# Designing an antibody Fv against a RelE/ParE family toxin

An arginine near the start of the target chain stood out in this site, because both antibody chains reached it in the starting model. The target was a type II toxin-antitoxin system toxin of the RelE/ParE family from Polyangiaceae, possibly one domain of the full protein. Every structure and outcome here came from prediction, and binding was never measured.

Target sequence: MTDVRFARRALGELERIEAWCQANATGLWSTFVAELAQAVRLLRAVPELGAEYQAGPAGVRRLLLEKTQFYVYYRYHPTKALVVILSIWSTRRRRSPSLR

Starting Fv: VH: QVQLVQSGAEVKKPGSSVKVSCKASGGTISKFFISWVRQAPGQGLEWMGWIWSLFDLTNYAQKFQGRVIITADESSNTAYMELNSLKSEDTAVYYCAKDKPFDGKNSDGVHELILDIWGQGTMVTVSS VL: DIVLTQTPLSLPVSLGDQASISCRSSQSLLDGDGDNLLHWYLQKPGQSPKLLIYKGSNRFSGVPDRFSGSGSGTDFTLKISRVEAEDLGVYFCSQGGDDGTATFGAGTKLELK

This is the structural model for those sequences.
Amino acid sequence: MTDVRFARRALGELERIEAWCQANATGLWSTFVAELAQAVRLLRAVPELGAEYQAGPAGVRRLLLEKTQFYVYYRYHPTKALVVILSIWSTRRRRSPSLR
Amino acid sequence: QVQLVQSGAEVKKPGSSVKVSCKASGGTISKFFISWVRQAPGQGLEWMGWIWSLFDLTNYAQKFQGRVIITADESSNTAYMELNSLKSEDTAVYYCAKDKPFDGKNSDGVHELILDIWGQGTMVTVSS
Amino acid sequence: DIVLTQTPLSLPVSLGDQASISCRSSQSLLDGDGDNLLHWYLQKPGQSPKLLIYKGSNRFSGVPDRFSGSGSGTDFTLKISRVEAEDLGVYFCSQGGDDGTATFGAGTKLELK
């Protein structure tokens, strides 16, 4: 089973998303966490589920959280059996995340 | 201020199991990476594993794989470490500790295991 | 596995001395961001470890400026410019790397002569 870990950027984005939800959107945080947790479970089982992100660095994929409208940008390392979640980014933002 | 308070000392027989608790206050345990680290008498520190229960993720040191189970209970705000098939060399103080908050740098590296808050420790003695 | 080798294992000092403790890693601890994933802890007698320095050179909140960390890659040093009585105890280096695991050095006991 593939391991899933979060890059430091994604961890910081989670803290900011939570803070915004608590100030502005009652209930969105719990829906978002549930959707992200399901995505993590799916990526453990099917690490190539997300579409290749053509505009990004080599090997980056993304998966849409349909209810909350966030992309999960991630890289899959098959030789390590590892998925690294790089960024969690609202589809409503004008700019894409600056990934490496 | 976040605090981690651990359960009391235990005396166990070889072949049994121990389950140590780590209750958080001043924060929500499911948001923390909680590590378990042990220290045998007069010895150094040995990392055992971590849990991030918000997303049901764990990672164990190879030495303890198959013997250690790290869990958390969000309703009691408590993490647990269970060590099975105890031997005399498992006699140690067992600490829980949490990761320092992340700086959010643009990085695809994983978390840094910087342990900023530690529990008081739980002595586990394994004797015949 | 990454092995951390601390030297010396015991460091006798007088109060007011400068102290220097070495940690050497079997592999480079420099990550892709240019951060050294090497941290320092102090364990005073009868206490839990406390974070002193993280990522090679960053002092944790509340740590006096007489503590400094330096080094990069495989070789790291913790210095105490003027040892005080509260500085006595065992110093551990640790690494937390890209594989999501941690290891510790064997420790350096800072003690009075």
């Amino acid at each position: 089973m593939t391991d899933v870990r979060f890059a430091r950027r994604a961890l910081g984005e989670l803290e900011r998303i939570e803070a915004w939800c608590q100030a502005n959107a009652t209930g969105l945080w719990s829906t978002f966490v549930a959707e992200l947790a399901q995505a993590v479970r799916l990526l453990r089982a099917v690490p190539e589920l997300g579409a290749e992100y053509q505009a990004g660095p080599a090997g980056v994929r993304r998966l849409l959280l349909e209810k909350t409208q966030f992309y999960v940008y991630y890289r899959y390392h098959p030789t390590k059996a590892l998925v690294v979640i790089l960024s969690i980014w609202s589809t409503r933002r004008r700019r894409s995340p600056s990934l490496r | 201020q976040v605090q981690l308070v651990q359960s009391g000392a235990e005396v166990k027989k070889p072949g049994s199991s121990v389950k140590v608790s780590c209750k958080a206050s001043g924060g929500t345990i499911s948001k923390f990476f909680i590590s378990w680290v042990r220290q045998a008498p007069g010895q150094g520190l040995e990392w055992m594993g971590w849990i991030w229960s918000l997303f049901d993720l764990t990672n164990y040191a190879q030495k303890f794989q198959g013997r250690v189970i790290i869990t958390a209970d969000e309703s009691s705000n408590t993490a647990y470490m269970e060590l099975n098939s105890l031997k005399s060399e498992d006699t140690a103080v067992y600490y829980c500790a949490k990761d320092k908050p992340f700086d959010g740098k643009n990085s695809d590296g994983v978390h840094e295991l910087i342990l900023d808050i530690w529990g008081q420790g739980t002595m586990v003695t394994v004797s015949s | 596995d990454i092995v951390l080798t601390q030297t010396p294992l015991s460091l006798p000092v007088s109060l007011g001395d400068q102290a220097s403790i070495s940690c050497r890693s079997s592999q480079s601890l420099l990550d892709g961001d240019g951060d050294n994933l090497l941290h320092w802890y102090l364990q005073k007698p009868g206490q839990s470890p406390k974070l002193l320095i993280y990522k090679g050179s960053n002092r944790f909140s509340g740590v006096p400026d007489r503590f400094s960390g330096s080094g990069s890659g495989t070789d790291f040093t913790l210095k105490i410019s003027r040892v005080e009585a509260e500085d006595l105890g065992v110093y551990f280096c640790s690494q937390g790397g890209d594989d999501g695991t941690a290891t510790f050095g064997a420790g350096t006991k800072l003690e009075l002569k």

HC and LC mark the binder's heavy and light chains, numbered sequentially rather than by an antibody scheme. That arginine, target Arg8, lay in a helix and met CDR-H3 and LC Asp31. Beside it, CDR-H2 covered a hydrophobic patch that included target Phe6, Leu11, Leu14, Val33, Leu36 and Ala37. In each round, a script made one or more swaps in the current lead, the best design up to that point.

## 1. HC Lys105→Glu + HC Glu112→Asp

This pair of CDR-H3 swaps was predicted to improve binding. HC Lys105 had only grazed target Arg8 and Arg9, holding a positive charge near them, whereas glutamate formed a salt bridge with Arg8. HC Asp112 kept the glutamate's packing against Arg8 and added a salt bridge too. Better charge pairing was the likely cause, though neither swap was tested alone. Both entered the current lead.

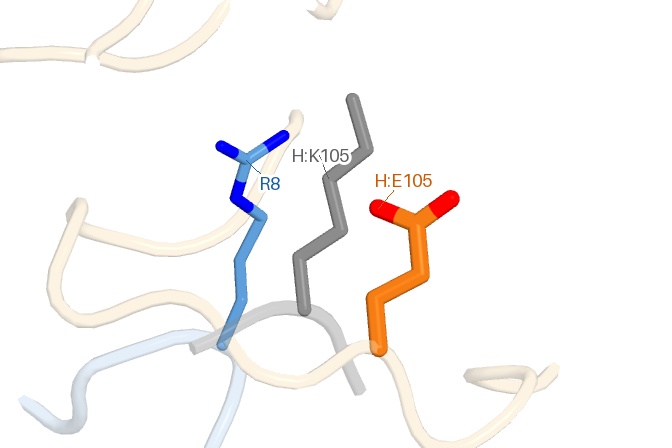
HC Lys105→Glu beside target Arg8, with the old side chain in gray, the new one in orange and target residues in blue. Throughout, dashed lines are the polar contacts of just the one model drawn; some don't hold up in repeat predictions, and the text doesn't count them.

## 2. HC Phe102→Pro

The proline variant ranked higher and became the current lead. In CDR-H3, phenylalanine had packed against target Leu11, and proline touched both Leu11 and Arg8. HC His111 gained a backbone hydrogen bond with target Phe6 and contact with Arg8, and HC Asp108 reached target Arg100, while HC Leu57 left target Val4. These wider changes suggested that proline helped by repositioning the loop.

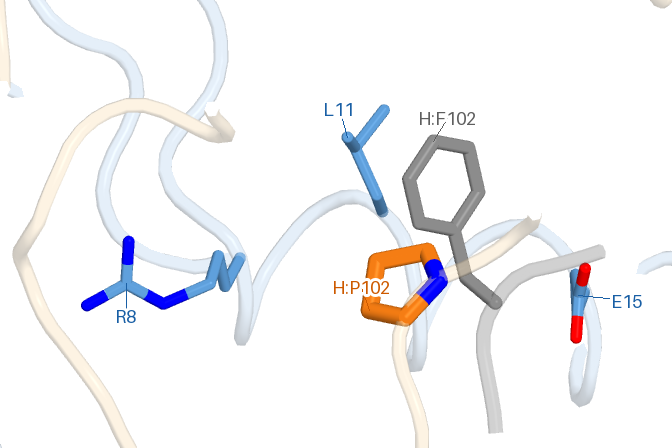
HC Phe102→Pro with target Arg8, Leu11 and Glu15.

## 3. HC Trp52→His + HC Leu54→Gly + HC Leu57→Phe

Predicted binding was far weaker, and the current lead stayed. In CDR-H2, HC Trp52 had covered target Phe6, Leu11 and Leu14, HC Leu54 had met Val33, and HC Leu57 had rested on Phe6. The variant could not be placed reliably on the target. A smaller, polar ring and a missing side chain plausibly left the hydrophobic patch poorly covered, but no single swap could be blamed.

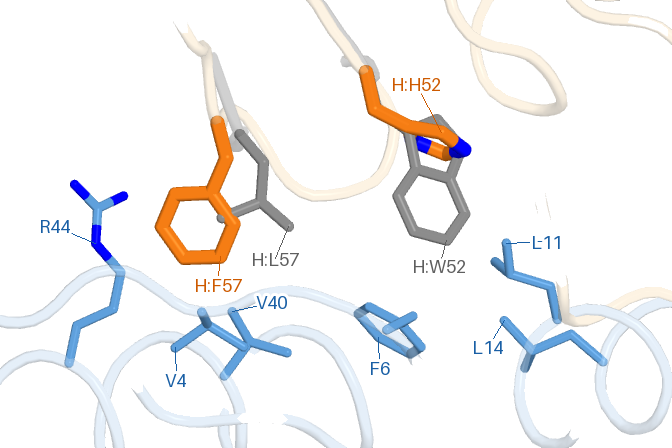
HC Leu57→Phe and HC Trp52→His laid onto the earlier design's pose, near target Phe6, Leu11, Leu14 and Val40.

## 4. HC Asn106→Ser

Serine ranked lower and was not kept. The side chain of HC Asn106, in CDR-H3, had hydrogen-bonded to target Arg9, while serine made only a backbone hydrogen bond to it. The longer amide probably reached the arginine in a way that the short hydroxyl could not.

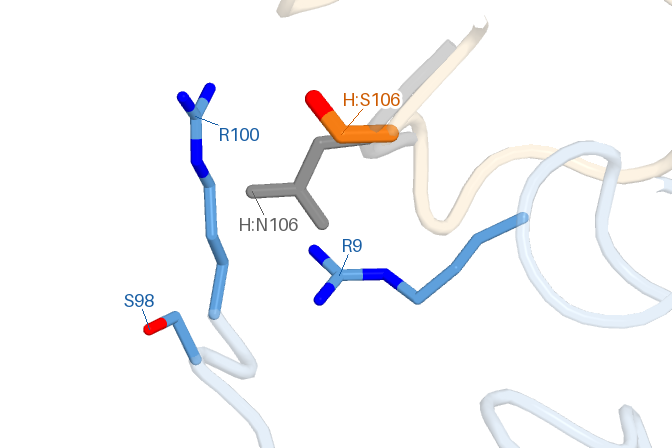
HC Asn106→Ser with target Arg9, Ser98 and Arg100.

## 5. HC Trp52→Phe + HC Pro102→Phe + HC Gly109→Asn

Together these swaps gave stronger predicted binding, and all were carried forward. HC Phe52 still covered target Phe6 and Leu11 but no longer Leu14. The restored HC Phe102 gave up proline's contact with target Arg8, packed against Leu11 and Glu15, and made a backbone hydrogen bond to Glu15. HC Asn109 preserved glycine's backbone pairing with Arg8.

Nearby, HC Asp103 gained a backbone hydrogen bond to target Glu15 and a salt bridge with Arg16, and HC Glu105 packed against Arg8. Hydrogen bonds from HC Asn59 to target Arg5 and from HC Val110 to Arg8 disappeared, as did the packing of HC Asp108 on Arg100. A broader hold on the helix may have outweighed those losses. Since proline had beaten phenylalanine in round 2, the reversal could not be credited by itself.

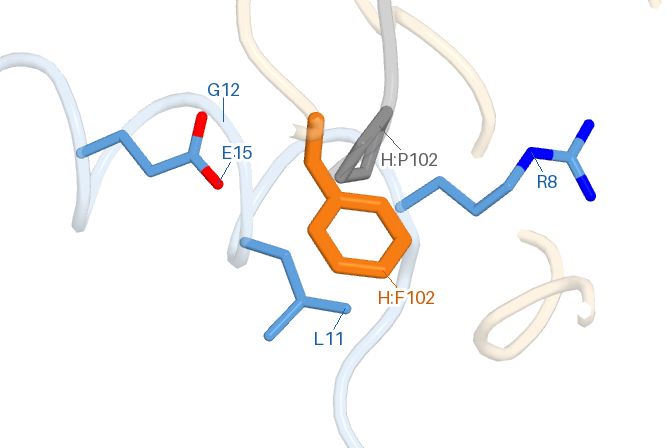
HC Pro102→Phe with target Arg8, Leu11, Gly12 and Glu15.

## 6. HC Asn106→Leu

Leucine was predicted to impair binding severely and was dropped. In the current lead, HC Asn106 hydrogen-bonded to target Arg9 through its side chain, and to Arg9 and Arg100 through the backbone. Leucine merely lay against Arg9. HC Asp103 also lost its links to target Glu15 and Arg16, and HC Glu105 its packing on Arg8. As with serine, losing the amide seemed to matter, and similar bulk did not compensate.

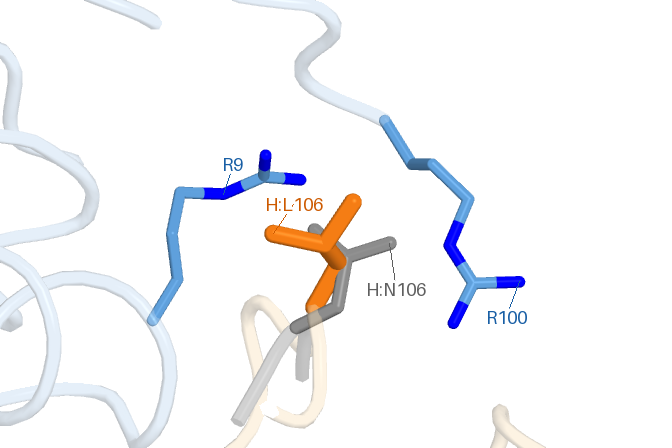
HC Asn106→Leu between target Arg9 and Arg100.

## 7. HC Lys31→Gly + HC Phe52→Val + HC Asp108→Ile

This combination ranked far lower and was discarded. HC Lys31, in CDR-H1, had formed a salt bridge with target Glu18, and HC Phe52 had covered Phe6 and Leu11. HC Asp108 had paired with target Arg9, packed against Leu86 and hydrogen-bonded to the Arg100 backbone. No trustworthy complex emerged. Removing charged partners while shrinking an aromatic anchor probably cost too much, though the share of each swap remained unknown.

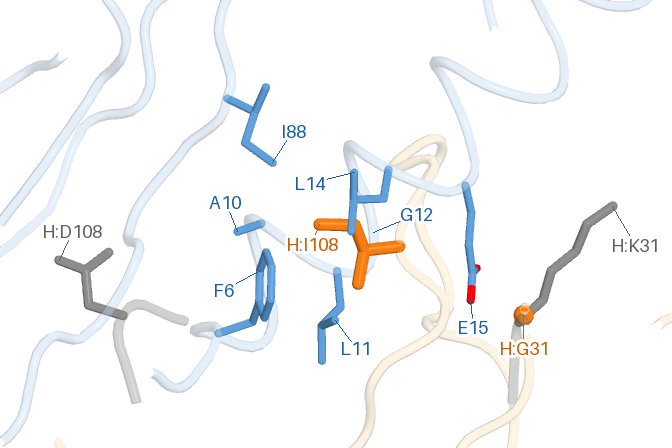
HC Asp108→Ile and HC Lys31→Gly laid onto the earlier design's pose, with target Phe6, Leu11, Leu14, Glu15 and Ile88.

## 8. HC Ser107→Gly

Predicted binding became much weaker, so serine stayed. HC Ser107, in CDR-H3, had paired its backbone with those of target Arg8 and Arg9, while its side chain packed against and hydrogen-bonded to Arg8. With glycine, the binder's position became uncertain. Glycine could in principle make the same backbone bonds, so the lost hydroxyl or added flexibility was the likelier cause.

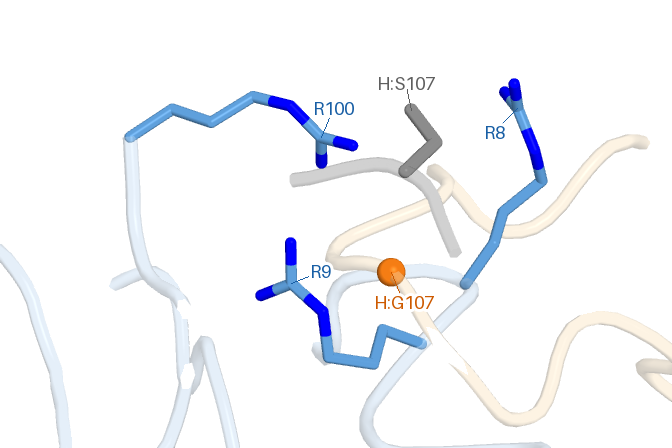
HC Ser107→Gly laid onto the earlier design's pose, beside target Arg8, Arg9 and Arg100.

## 9. HC Lys31→Ile + HC Leu54→Val + HC Asn59→Asp

The variant ranked below the current lead and was set aside. HC Ile31 exchanged the salt bridge with target Glu18 for packing against Leu14, Glu18 and Trp29. In CDR-H2, HC Val54 still met target Val33, and HC Asp59 made no lasting contact where asparagine had brushed Arg5.

HC Phe102 and HC Val110 gained contacts with target Arg8, but backbone hydrogen bonds from HC Asp56 to Arg44 and from HC Asn106 to Arg9 were lost. The extra packing apparently did not repay the lost polar contacts.

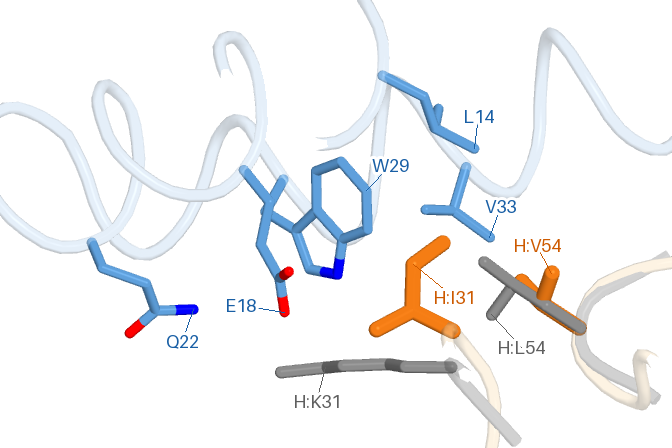
HC Lys31→Ile and HC Leu54→Val with target Leu14, Glu18, Trp29 and Val33.

## 10. HC Phe55→Leu + HC Pro101→Ile

These swaps were predicted to impair binding heavily, and neither was kept. In CDR-H2, HC Leu55 reached the same target residues as phenylalanine: Phe6, Leu36 and Ala37. In CDR-H3, HC Pro101 had skimmed target Glu15, and isoleucine skimmed Leu11 instead.

The larger changes lay next door. HC Phe52 lost target Phe6 and Leu11, and HC Phe102 lost its hydrogen bond to Glu15, although LC Asp33 gained a salt bridge with Arg8. Either swap might have shifted these neighbours.

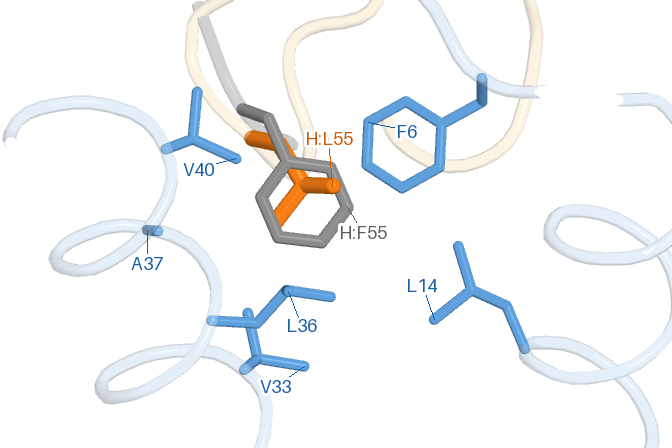
HC Phe55→Leu among target Phe6, Val33, Leu36 and Ala37.

## 11. HC Pro101→Thr

Threonine ranked much lower, leaving the current lead unchanged. It packed against target Glu15, which proline had hardly reached, but HC Phe102 lost its packing on Leu11 and Glu15 and its hydrogen bond to Glu15. Proline restricts the backbone, so its likely role was to hold the next residue in position.

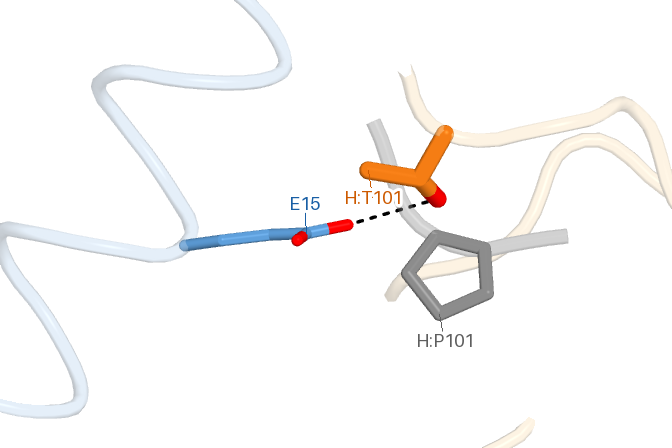
HC Pro101→Thr beside target Glu15.

## 12. HC Phe102→Tyr

Predicted binding was essentially unchanged, and phenylalanine was retained. Tyrosine kept the contact with target Leu11 and the backbone hydrogen bond to Glu15, while trading packing on Glu15 for packing on Arg8. HC Phe55 gained target Val40, and HC Asp112 regained a salt bridge with Arg8. The added contacts brought no evident advantage.

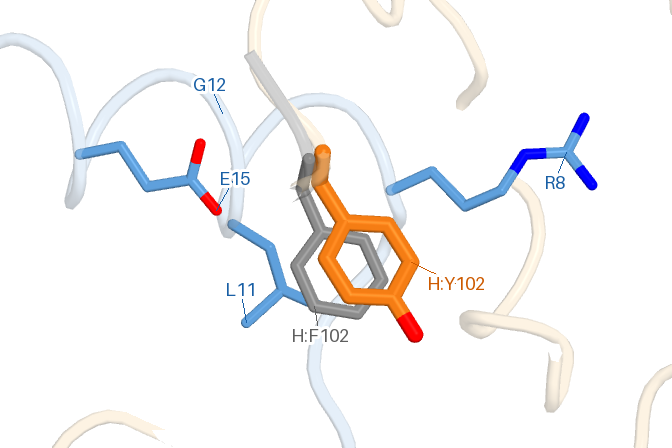
HC Phe102→Tyr with target Arg8, Leu11, Gly12 and Glu15.

## 13. HC Phe55→Gly

Glycine made predicted binding far weaker and was rejected. The phenylalanine ring had sat against target Phe6, Leu36 and Ala37, and without it no dependable binding arrangement was found. As a lone swap, this supported reading HC Phe55 as a hydrophobic anchor.

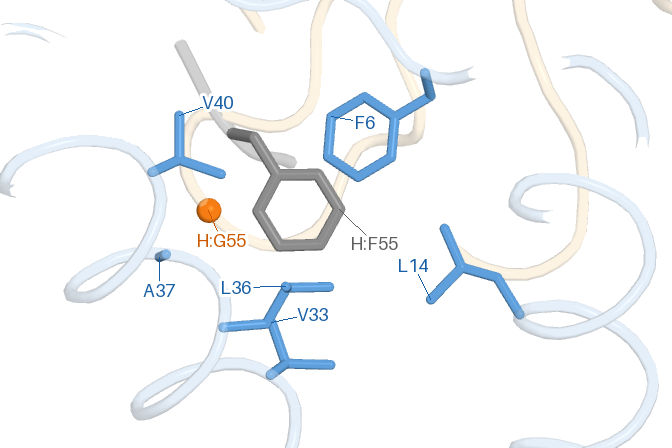
HC Phe55→Gly near target Phe6, Leu36, Ala37 and Val40.

## 14. HC Phe55→Tyr + HC Pro101→His + HC Val110→Gln

The design ranked far below the current lead, which stood. HC Phe55 had occupied the hydrophobic patch, HC Pro101 had sat at the edge of target Glu15, and HC Val110, in CDR-H3, had packed against Arg5 and Val84. The variant's placement was too uncertain to assign contacts. Polar groups may have suited the packing sites poorly, but round 11 suggested that replacing the proline could suffice.

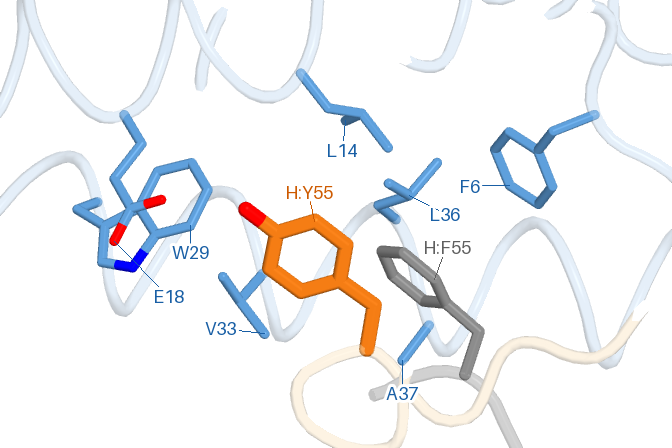
HC Phe55→Tyr with target Phe6, Leu14, Val33, Leu36 and Ala37.

## 15. HC Asn106→Glu + HC Ser107→Glu

The glutamates were predicted to impair binding greatly and were not adopted. HC Asn106 and HC Ser107 had supplied hydrogen bonds to target Arg8, Arg9 and Arg100, and the variant found no convincing fit. Although glutamate complements arginine in charge, these closely fitted positions probably needed their original size and hydrogen-bond geometry.

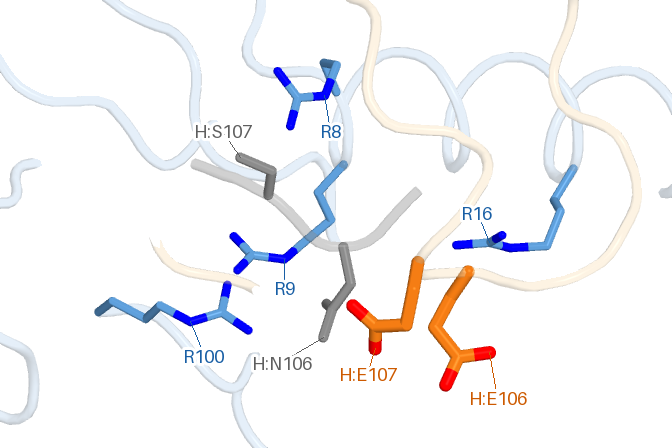
HC Ser107→Glu and HC Asn106→Glu laid onto the earlier design's pose, with target Arg8, Arg9, Arg16 and Arg100.

## What the predictions favored

The round 5 design was the best overall, ranking far above the start with a confidently modelled interface. Its net changes were HC Trp52→Phe + HC Lys105→Glu + HC Gly109→Asn + HC Glu112→Asp.

Final Fv: VH: QVQLVQSGAEVKKPGSSVKVSCKASGGTISKFFISWVRQAPGQGLEWMGWIFSLFDLTNYAQKFQGRVIITADESSNTAYMELNSLKSEDTAVYYCAKDKPFDGENSDNVHDLILDIWGQGTMVTVSS VL: DIVLTQTPLSLPVSLGDQASISCRSSQSLLDGDGDNLLHWYLQKPGQSPKLLIYKGSNRFSGVPDRFSGSGSGTDFTLKISRVEAEDLGVYFCSQGGDDGTATFGAGTKLELK

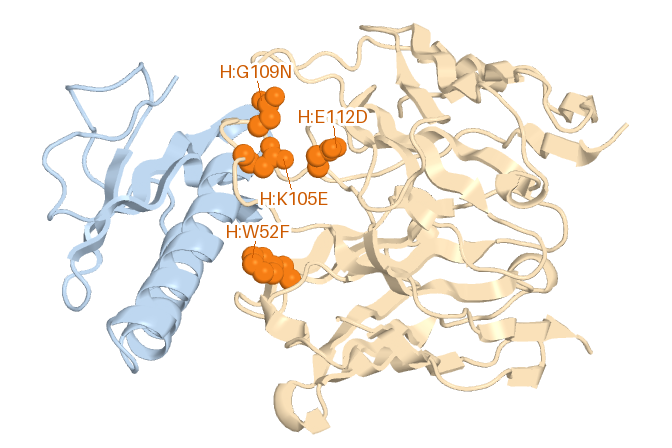
The final complex, with the target in pale blue, the binder in pale orange and side chains that differ from the start as orange spheres.

The predictions favored acidic residues around the target's arginines. HC Glu105, LC Asp31 and LC Asp35 paired with target Arg8, and HC Asp112 packed against it. HC Asp108 paired with Arg9, HC Asp103 with Arg16 and LC Asp33 with Arg100. At the acidic target Glu18, the favored design kept HC Lys31.

Within CDR-H3, the predictions preferred the neutral, polar HC Asn106 and HC Ser107 against target Arg8 and Arg9, and the rigid HC Pro101. HC position 102 was more tolerant, with proline, phenylalanine and tyrosine all able to meet target Leu11. The hydrophobic patch was best served by aromatic HC Phe52 and HC Phe55, supported by HC Leu54 and HC Leu57.

The changes to avoid, on these predictions, were stripping bulk from that patch, replacing HC Pro101, and disturbing HC Asn106 or HC Ser107, even to add a complementary charge.